The target was 8-oxo-dGTP diphosphatase from unclassified Acidobacteriota, possibly a single domain of the protein.

Target sequence: MKSVVVTAAVIERDDHFFVTRRLEGTHLAGTWEFPGGKCEPGEPLIACLAREIDEELGVGCTIGEEIFTIAHDYPDRRIELHFFACTLHGEPTARLGQAMRWAPRHELRQLEFPPADAELIAALTRGHA

Starting minibinder sequence: GFTDAEIRAAAYNLRVLIKELRRSVRILAAGDEDYDPEDDYDPEEAEELIEYLEYVAERAEDPATRRELFELVAEGAELLDLARELEARRRARQ

The predicted pose of the binder on its target:
């Protein structure tokens, strides 16, 4: 069974989270996601996330602790998602043309995320109204 | 013509594809024997997307937009050809 390792950044400023959305006319259009991407073979998780943030947002970042990890099994592969707390060094730019948003914590449950992110969203909003 | 929204969506899709192709080229060039490029992109869909954006670029009225779109098309086509060549060389060595 093939394994895919994905890293993603949980970026919080003033109780808001930075999220991106694929444009309409694309697969999973209208679905929000935390920025990140697939690791290359042998690539350390932190190096992968820094590279993905630069590629997608054109900005450096400080990558903190891994705050959530989850694995999903699909018929032909296993996906491991590793979420890190991150601080951006400046303002992000939509290098791919993706939509960008600072979403208030209380709105995270109202946004559509991929099913794989559901436990993280629950964790980020637990104990909040 | 094409709306601004349609042009942005096509360009976005091609930029995503280019990112995946760059990844494929790096992995193939490094000699990874287990990597399957079709785990990351469908070659037929990639060709169709590149051709579609070329069609859009030919009809874009704004010169800056035309230039940007043609640059994306050229990069996508070049990377797709390279990824295929690298994969073919790998298969010939097996």
């Amino acid at each position: 069974m093939k394994s895919v390792v994905v890293t993603a950044a949980v970026i919080e400023r003033d109780d808001h989270f930075f999220v991106t959305r694929r444009l309409e006319g694309t697969h999973l259009a209208g679905t929000w996601e935390f920025p990140g991407g697939k690791c290359e073979p042998g690539e350390p998780l932190i190096a992968c996330l820094a590279r993905e943030i630069d590629e997608e947002l054109g900005v450096g970042c400080t990558i903190g602790e891994e705050i959530f990890t989850i694995a999903h099994d699909y018929p032909d592969r296993r996906i491991e998602l590793h979420f890190f707390a991150c601080t951006l060094h400046g303002e992000p730019t939509a290098r791919l043309g993706q939509a960008m948003r600072w979403a208030p914590r209380h709105e995270l449950r109202q946004l559509e995320f991929p099913p794989a992110d559901a436990e993280l969203i629950a964790a980020l909003t637990r104990g909040h109204a | 013509g094409f709306t601004d929204a349609e042009i942005r969506a096509a360009a976005y899709n091609l930029r995503v594809l280019i990112k995946e192709l760059r990844r494929s080229v790096r992995i193939l060039a490094a000699g990874d024997e287990d990597y399957d490029p079709e785990d990351d992109y469908d070659p037929e869909e990639a060709e169709e997307l590149i051709e579609y954006l070329e069609y859009v670029a030919e009809r874009a009225e704004d010169p800056a937009t035309r230039r940007e779109l043609f640059e994306l098309v050229a990069e996508g086509a070049e990377l797709l050809d390279l990824a295929r060549e690298l994969e073919a060389r790998r298969r010939a060595r097996q």

All structures and binding outcomes here were predicted by computation, and none was measured.

## Round 1: R8F/I27Q/D32E

Adding R8F/I27Q/D32E to the starting binder was predicted to make binding much weaker. Binder I27, on helix 1, had rested against target P41, while R8 and the loop residue D32 only grazed target L23 and P41, respectively. No reliable complex emerged. Polar glutamine may have suited the proline ring less well than isoleucine, but the three mutations could not be separated.

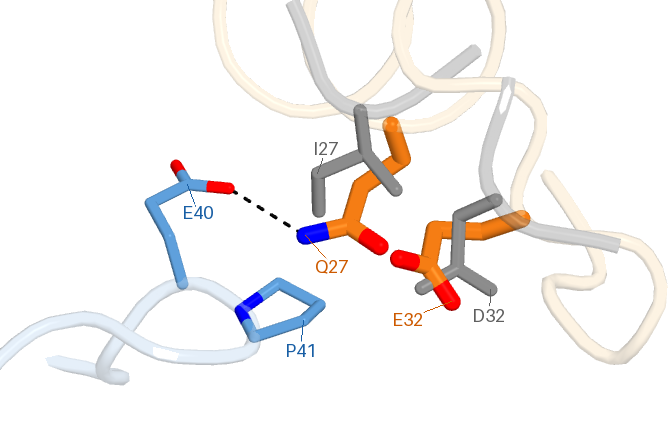
I27Q and D32E near target E40 and P41, with old side chains gray, new ones orange and target residues blue. Here and below, any dashes link polar atoms that lie close in one sampled model; the description keeps to bonds found in a majority of the models.

## Round 2: R8Y/N13I/R26W

R8Y/N13I/R26W probably gave a far worse binder, according to the prediction, and its position on the target was uncertain. Binder R8 and N13 had made only marginal contacts, but R26 had lain along target E40 and formed a salt bridge with it. Uncharged tryptophan could not replace that bridge, one possible cause of the decline.

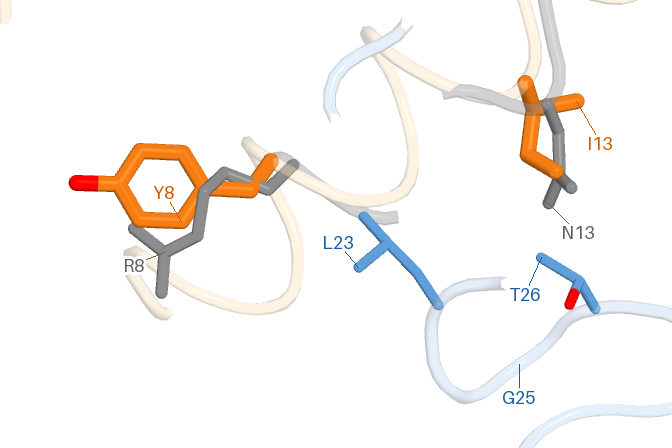
R8Y and N13I, overlaid on the earlier pose, near target L23, G25 and T26.

## Round 3: R15K/V16I/D40E

The computed result for R15K/V16I/D40E was much poorer binding. Binder R15 had leaned on target L96, V16 had brushed the same leucine, and D40 had paired with target K38. Each mutation preserved charge or hydrophobic character, yet the complex could not be modelled reliably. The old contacts did not reveal why.

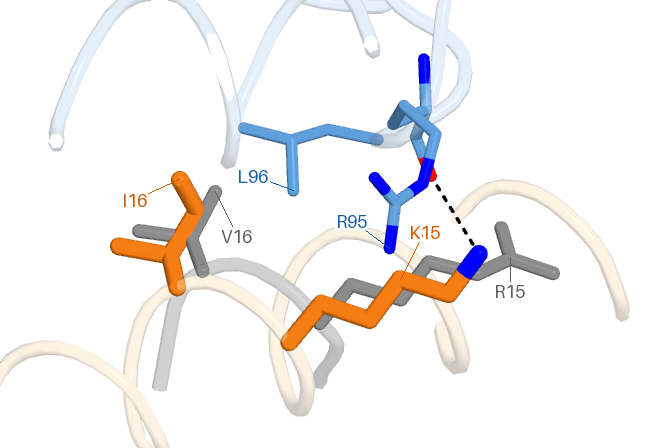
R15K and V16I near target R95 and L96.

## Round 4: D36E

Introducing D36E was predicted to tighten binding, and this variant became the current lead. Binder D36, in a loop, had formed a salt bridge with target K2, whereas the longer glutamate made no steady contact. Elsewhere, binder R26 gained a salt bridge with target E55. The benefit may therefore have been indirect, arising from a small shift in how helix 1 met the target's acidic surface.

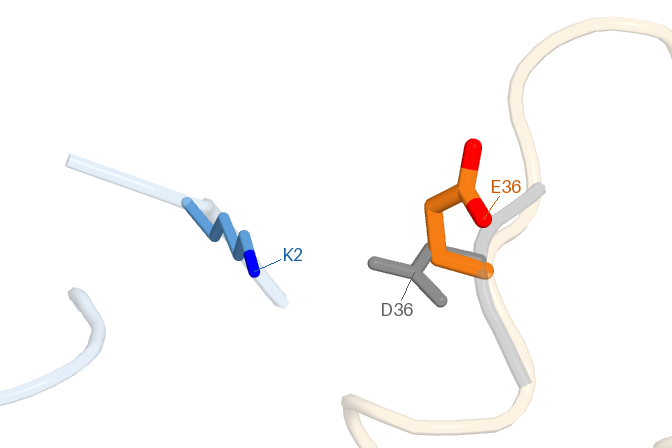
D36E near target K2.

## Round 5: R23E/R26E/D39E

R23E/R26E/D39E was rated a probable much worse binder than the current lead, with no dependable placement. Binder R23 had hydrogen-bonded to the backbone of target C39, R26 had bridged target E40 and E55, and D39 had engaged target K2 and R77. Although the arginines sat near like charges, target K38 and R51, reversing their charge brought no evident relief. Glutamate at 26 would have faced acidic partners, a plausible source of repulsion.

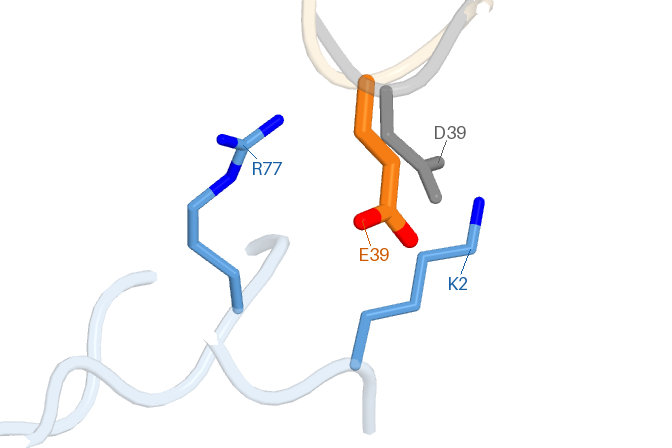
D39E, overlaid on the earlier pose, near target K2 and R77.

## Round 6: A9N/R26Y/D32G

For A9N/R26Y/D32G, the prediction was far poorer binding and an unresolved complex. Binder A9 had been at the fringe of target L23 and E24, and D32 at the fringe of P41. The most substantial contacts at stake were the salt bridges of binder R26, which tyrosine could not form, although added loop flexibility from glycine might also have mattered.

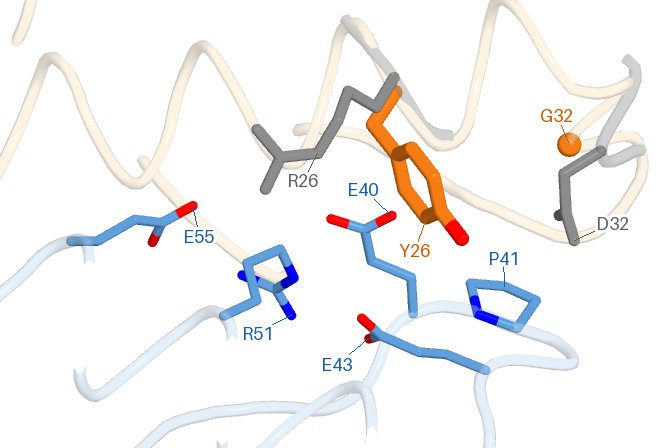
R26Y and D32G, overlaid on the earlier pose, near target E40, P41, E43, R51 and E55.

## Round 7: Y12W/E20Q/D39N

With Y12W/E20Q/D39N added, binding was expected to be much weaker, and no trustworthy arrangement was found. Binder Y12 had nestled among target R22, L23, T26, L96, G97 and Q98, where a larger ring might not have fitted. The two amides also removed the charges that had paired binder E20 with target K38 and binder D39 with target K2. Either effect could have contributed.

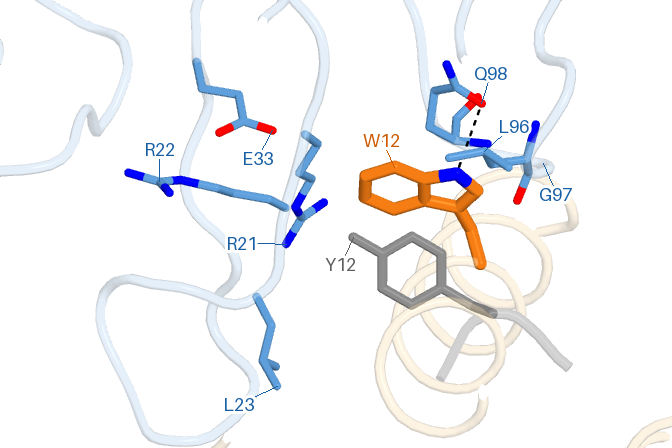
Y12W among target R21, R22, L23, E33, L96, G97 and Q98.

## Round 8: L17A

L17A was predicted to be a worse binder, although neither residue at this helix 1 position steadily touched the target. Binder E20 lost its salt bridge with target K38, while binder E36 gained one with target K2. The leucine may have supported the binder's own fold, so that shortening it disturbed the interface indirectly.

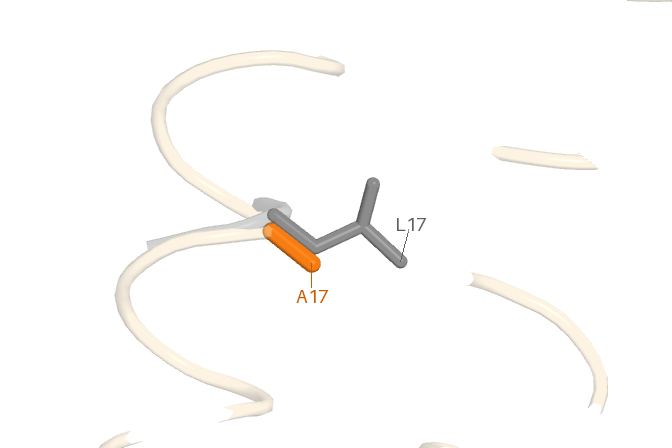
L17A, with no target residue close enough to be drawn.

## Round 9: Y12F/K19F/D40R

The modelled outcome of Y12F/K19F/D40R was much poorer binding, without a credible complex. Binder K19 had formed salt bridges with E52, E55 and E56 on a target helix, and phenylalanine offered this acidic cluster no countercharge. D40R put a positive charge where the binder had paired with target K38, and Y12F removed a hydroxyl from a closely surrounded ring. Their separate costs remained unknown.

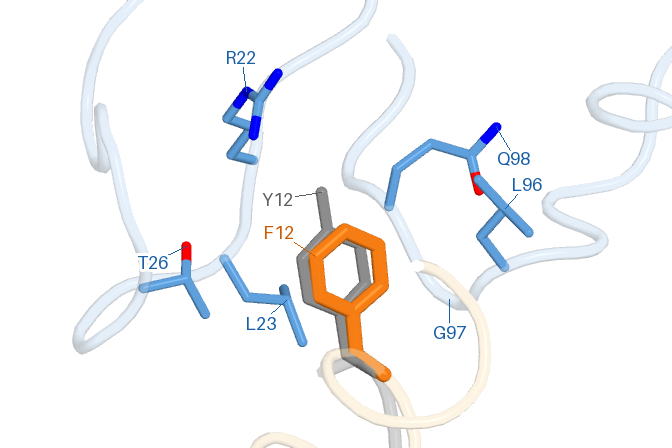
Y12F, overlaid on the earlier pose, among target R22, L23, T26, L96, G97 and Q98.

## Round 10: E20L

Adding E20L was predicted to make binding essentially no different, and the mutation was not kept. Binder E20, on helix 1, had formed a salt bridge with target K38, whereas leucine made no lasting contact. Binder R23 also ceased to sit close to the like charge of that lysine. Either the bridge was worth little or reduced repulsion offset its loss.

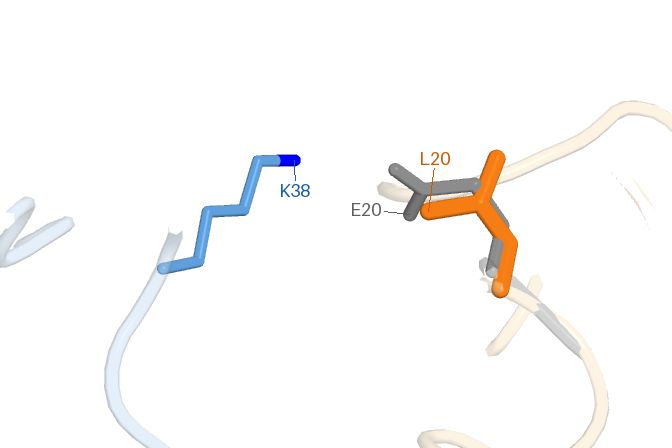
E20L near target K38.

## Round 11: R8L/R59Q/L86A

The calculations marked R8L/R59Q/L86A as probably a worse binder. Binder position 8 only skimmed target L23 before and after, and positions 59 and 86, on helices 2 and 3, had no steady target contact in either form. The contacts did not explain the decline.

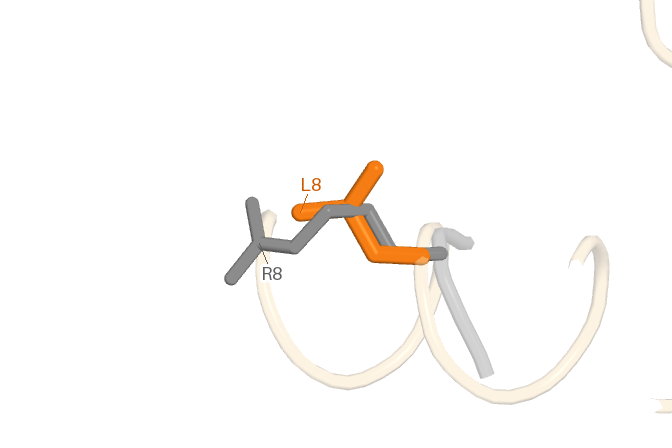
R8L, with no target residue close enough to be drawn.

## Round 12: N13R/I27A/F70L

N13R/I27A/F70L came out with far poorer predicted binding. Alanine lost the contacts that binder I27 had made with target E40 and P41. Binder position 13 traded a faint contact with target T26 for one with E24, and position 70, on helix 3, stayed out of the interface. The salt bridges from binder E20 and R26 to target K38 and E55, respectively, disappeared, and binder K19 neared the like charge of target R51. Losing the isoleucine may have unseated helix 1, although I27A was not tested alone.

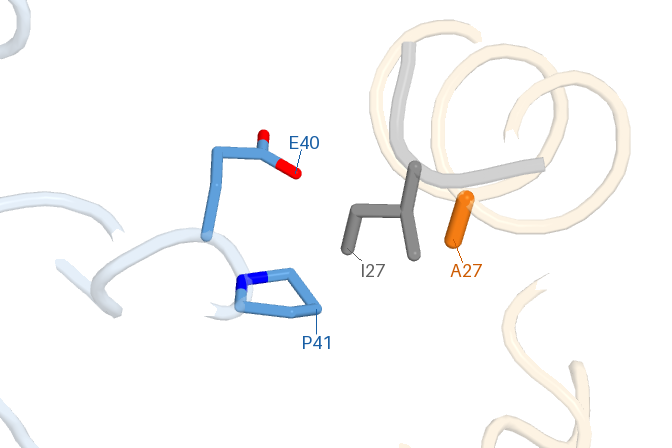
I27A near target E40 and P41.

## Round 13: Y12F/R26H/D32V

Introducing Y12F/R26H/D32V was expected to weaken binding greatly, and the binder could not be placed with confidence. Histidine, shorter than arginine and usually neutral, was unlikely to preserve the bridges from binder position 26 to target E40 and E55. However, the loss of the binder's Y12 hydroxyl, and the valine replacing D32 near target P41, prevented assigning the result to it.

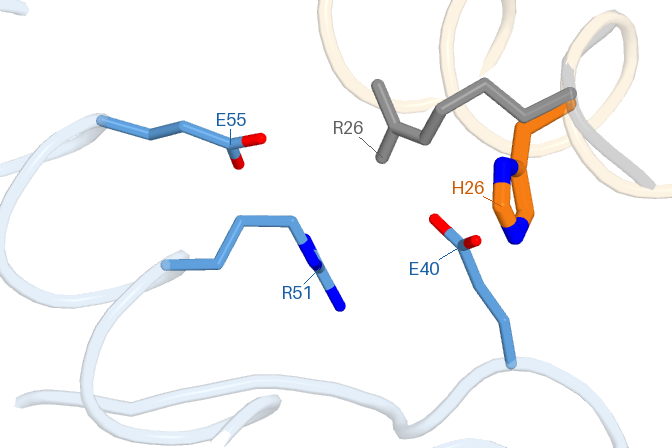
R26H, overlaid on the earlier pose, near target E40, R51 and E55.

## Round 14: I27R

I27R alone was predicted to give a far worse binder, with no convincing complex. Although target E40 offered a nearby negative charge, arginine did not substitute for binder I27 against E40 and P41. This suggested that the site needed a compact nonpolar surface more than another charge, consistent with the earlier glutamine and alanine variants.

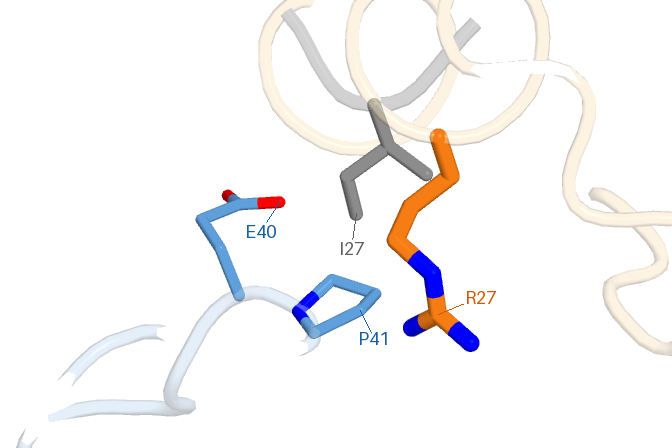
I27R near target E40 and P41.

## Round 15: R23L/R26D/D32E

The computed verdict on R23L/R26D/D32E was much poorer binding, again with an uncertain placement. Leucine had no side-chain donor to replace the hydrogen bond from binder R23 to the target C39 backbone. Aspartate at 26 would have confronted target E40 and E55, while D32E altered only a glancing contact with target P41. Every variant lacking R26 had fared badly, though always with other mutations present.

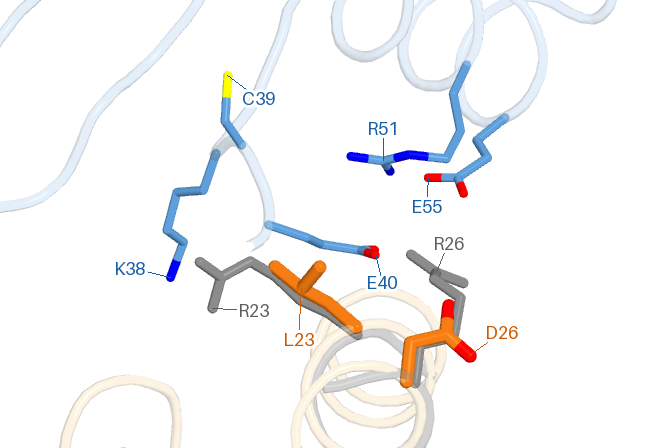
R26D and R23L, overlaid on the earlier pose, near target K38, C39, E40, R51 and E55.

## Round 16: R23Y

Adding R23Y was predicted to make binding weaker. Tyrosine still lay against target K38 and removed the like-charge pairing, but lost the hydrogen bond to the target C39 backbone. Binder R26 also lost target E55, and binder I27 lost target E40. New contacts from binder R15 to the target L96 backbone and from binder A30 to target P41 did not compensate. Arginine's hydrogen bonding apparently outweighed its awkward charge.

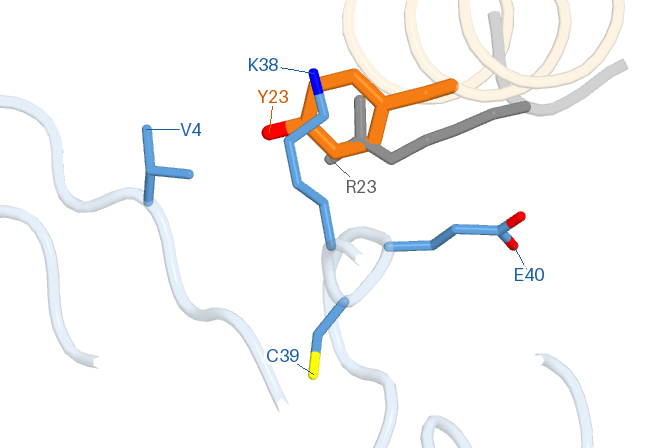
R23Y near target V4, K38, C39 and E40.

## Round 17: A9R/D32Y/D39E

A9R/D32Y/D39E was predicted to be a better binder and became the current lead, retaining D36E. Binder R9 lay against target L23, which alanine had scarcely reached. Binder Y32 turned a marginal contact into packing against target P41 and a hydrogen bond to its backbone. Binder E39 kept the salt bridge with target K2 but lost the aspartate's other contacts.

Binder R23 also gained a hydrogen bond to the target K38 backbone, while binder E20 lost its bridge to that lysine. Fuller coverage of target L23 and P41 plausibly explained the gain, but no single mutation could be credited.

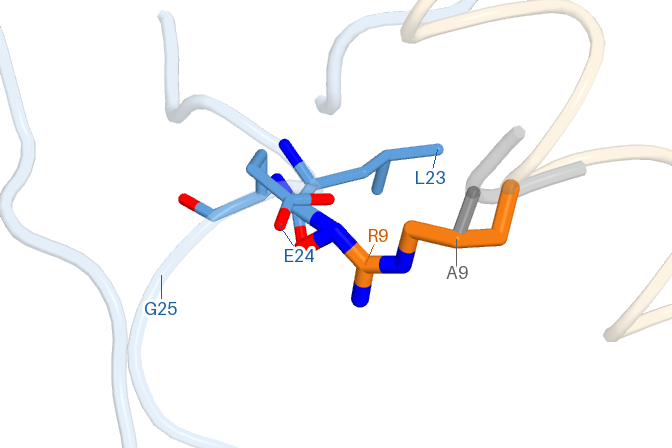
A9R near target L23, E24 and G25.

## Round 18: R8Y/Y32D/E39P

For R8Y/Y32D/E39P, the predicted outcome was far poorer binding than the current lead. Binder Y8 gained contact with target L23 and G97, including a hydrogen bond to the G97 backbone, and binder Y35 reached target P41. However, binder D32 and P39 lost their predecessors' holds on target P41 and K2. Binder Y12, R23 and I27 also lost contacts with target R22, the K38 backbone and E40, respectively. Together, the losses apparently outweighed the gains.

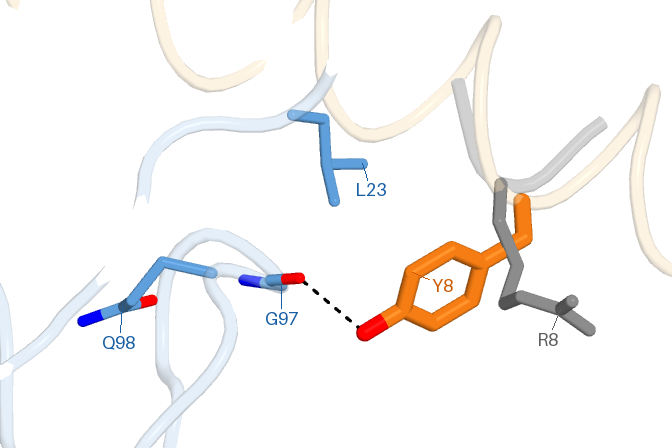
R8Y near target L23, G97 and Q98.

## Round 19: I27W

Introducing I27W was expected to make binding much weaker, and no reliable complex was obtained. Tryptophan was hydrophobic like binder I27, but probably too bulky for the space against target E40 and P41. Together with the glutamine, alanine and arginine variants, this suggested that size and shape mattered as well as polarity.

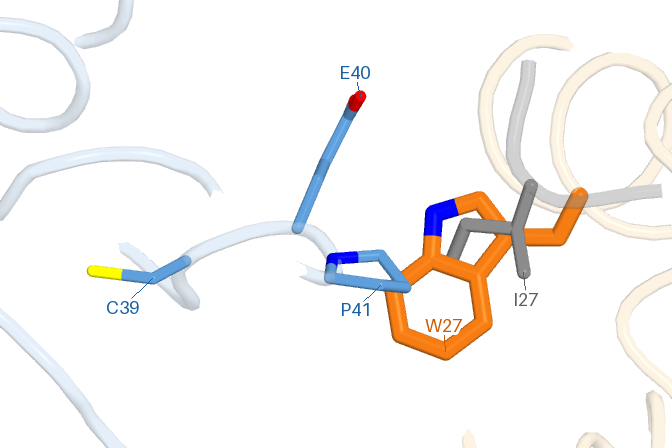
I27W near target C39, E40 and P41.

## What the predictions favored

The best design was that of round 17, carrying A9R/D32Y/D36E/D39E. It had a confidently modelled interface and was predicted to bind far better than the starting binder.

Final sequence: GFTDAEIRRAAYNLRVLIKELRRSVRILAAGYEDYEPEEDYDPEEAEELIEYLEYVAERAEDPATRRELFELVAEGAELLDLARELEARRRARQ

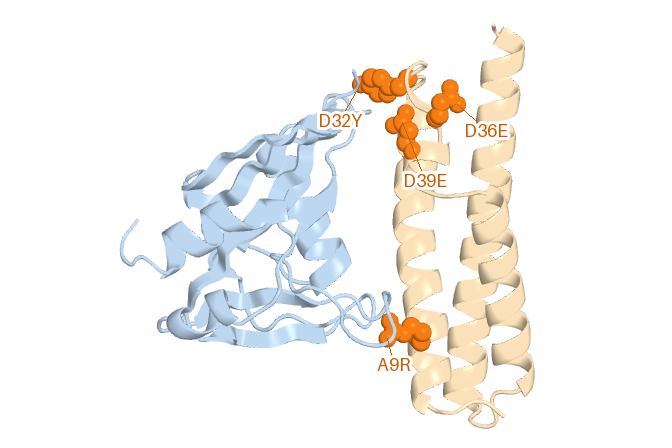
The final complex, with the target pale blue, the binder pale orange and side chains that differ from the start as orange spheres.

Helix 1 carried most of the modelled interface. The predictions favored binder R9, Y12 and R15 against the target loops bearing L23 and L96, and positive charges at 19 and 26 facing target E52, E55, E56 and E40, although none of these was tested alone. Single mutations gave firmer support for arginine at 23, donating hydrogen bonds to the target backbone at K38 and C39, and for a medium-sized hydrophobe, isoleucine, at 27 against target P41.

In the binder's loop, the favored combination was tyrosine at 32, covering target P41, glutamate at 36, and acids at 39 and 40 paired with target K2 and K38. The salt bridge from binder position 20 appeared dispensable. The predictions argued against charged or bulky residues at 27, replacing R23, removing the charges at 19 and 26, and shortening L17, even though it made no steady contact with the target.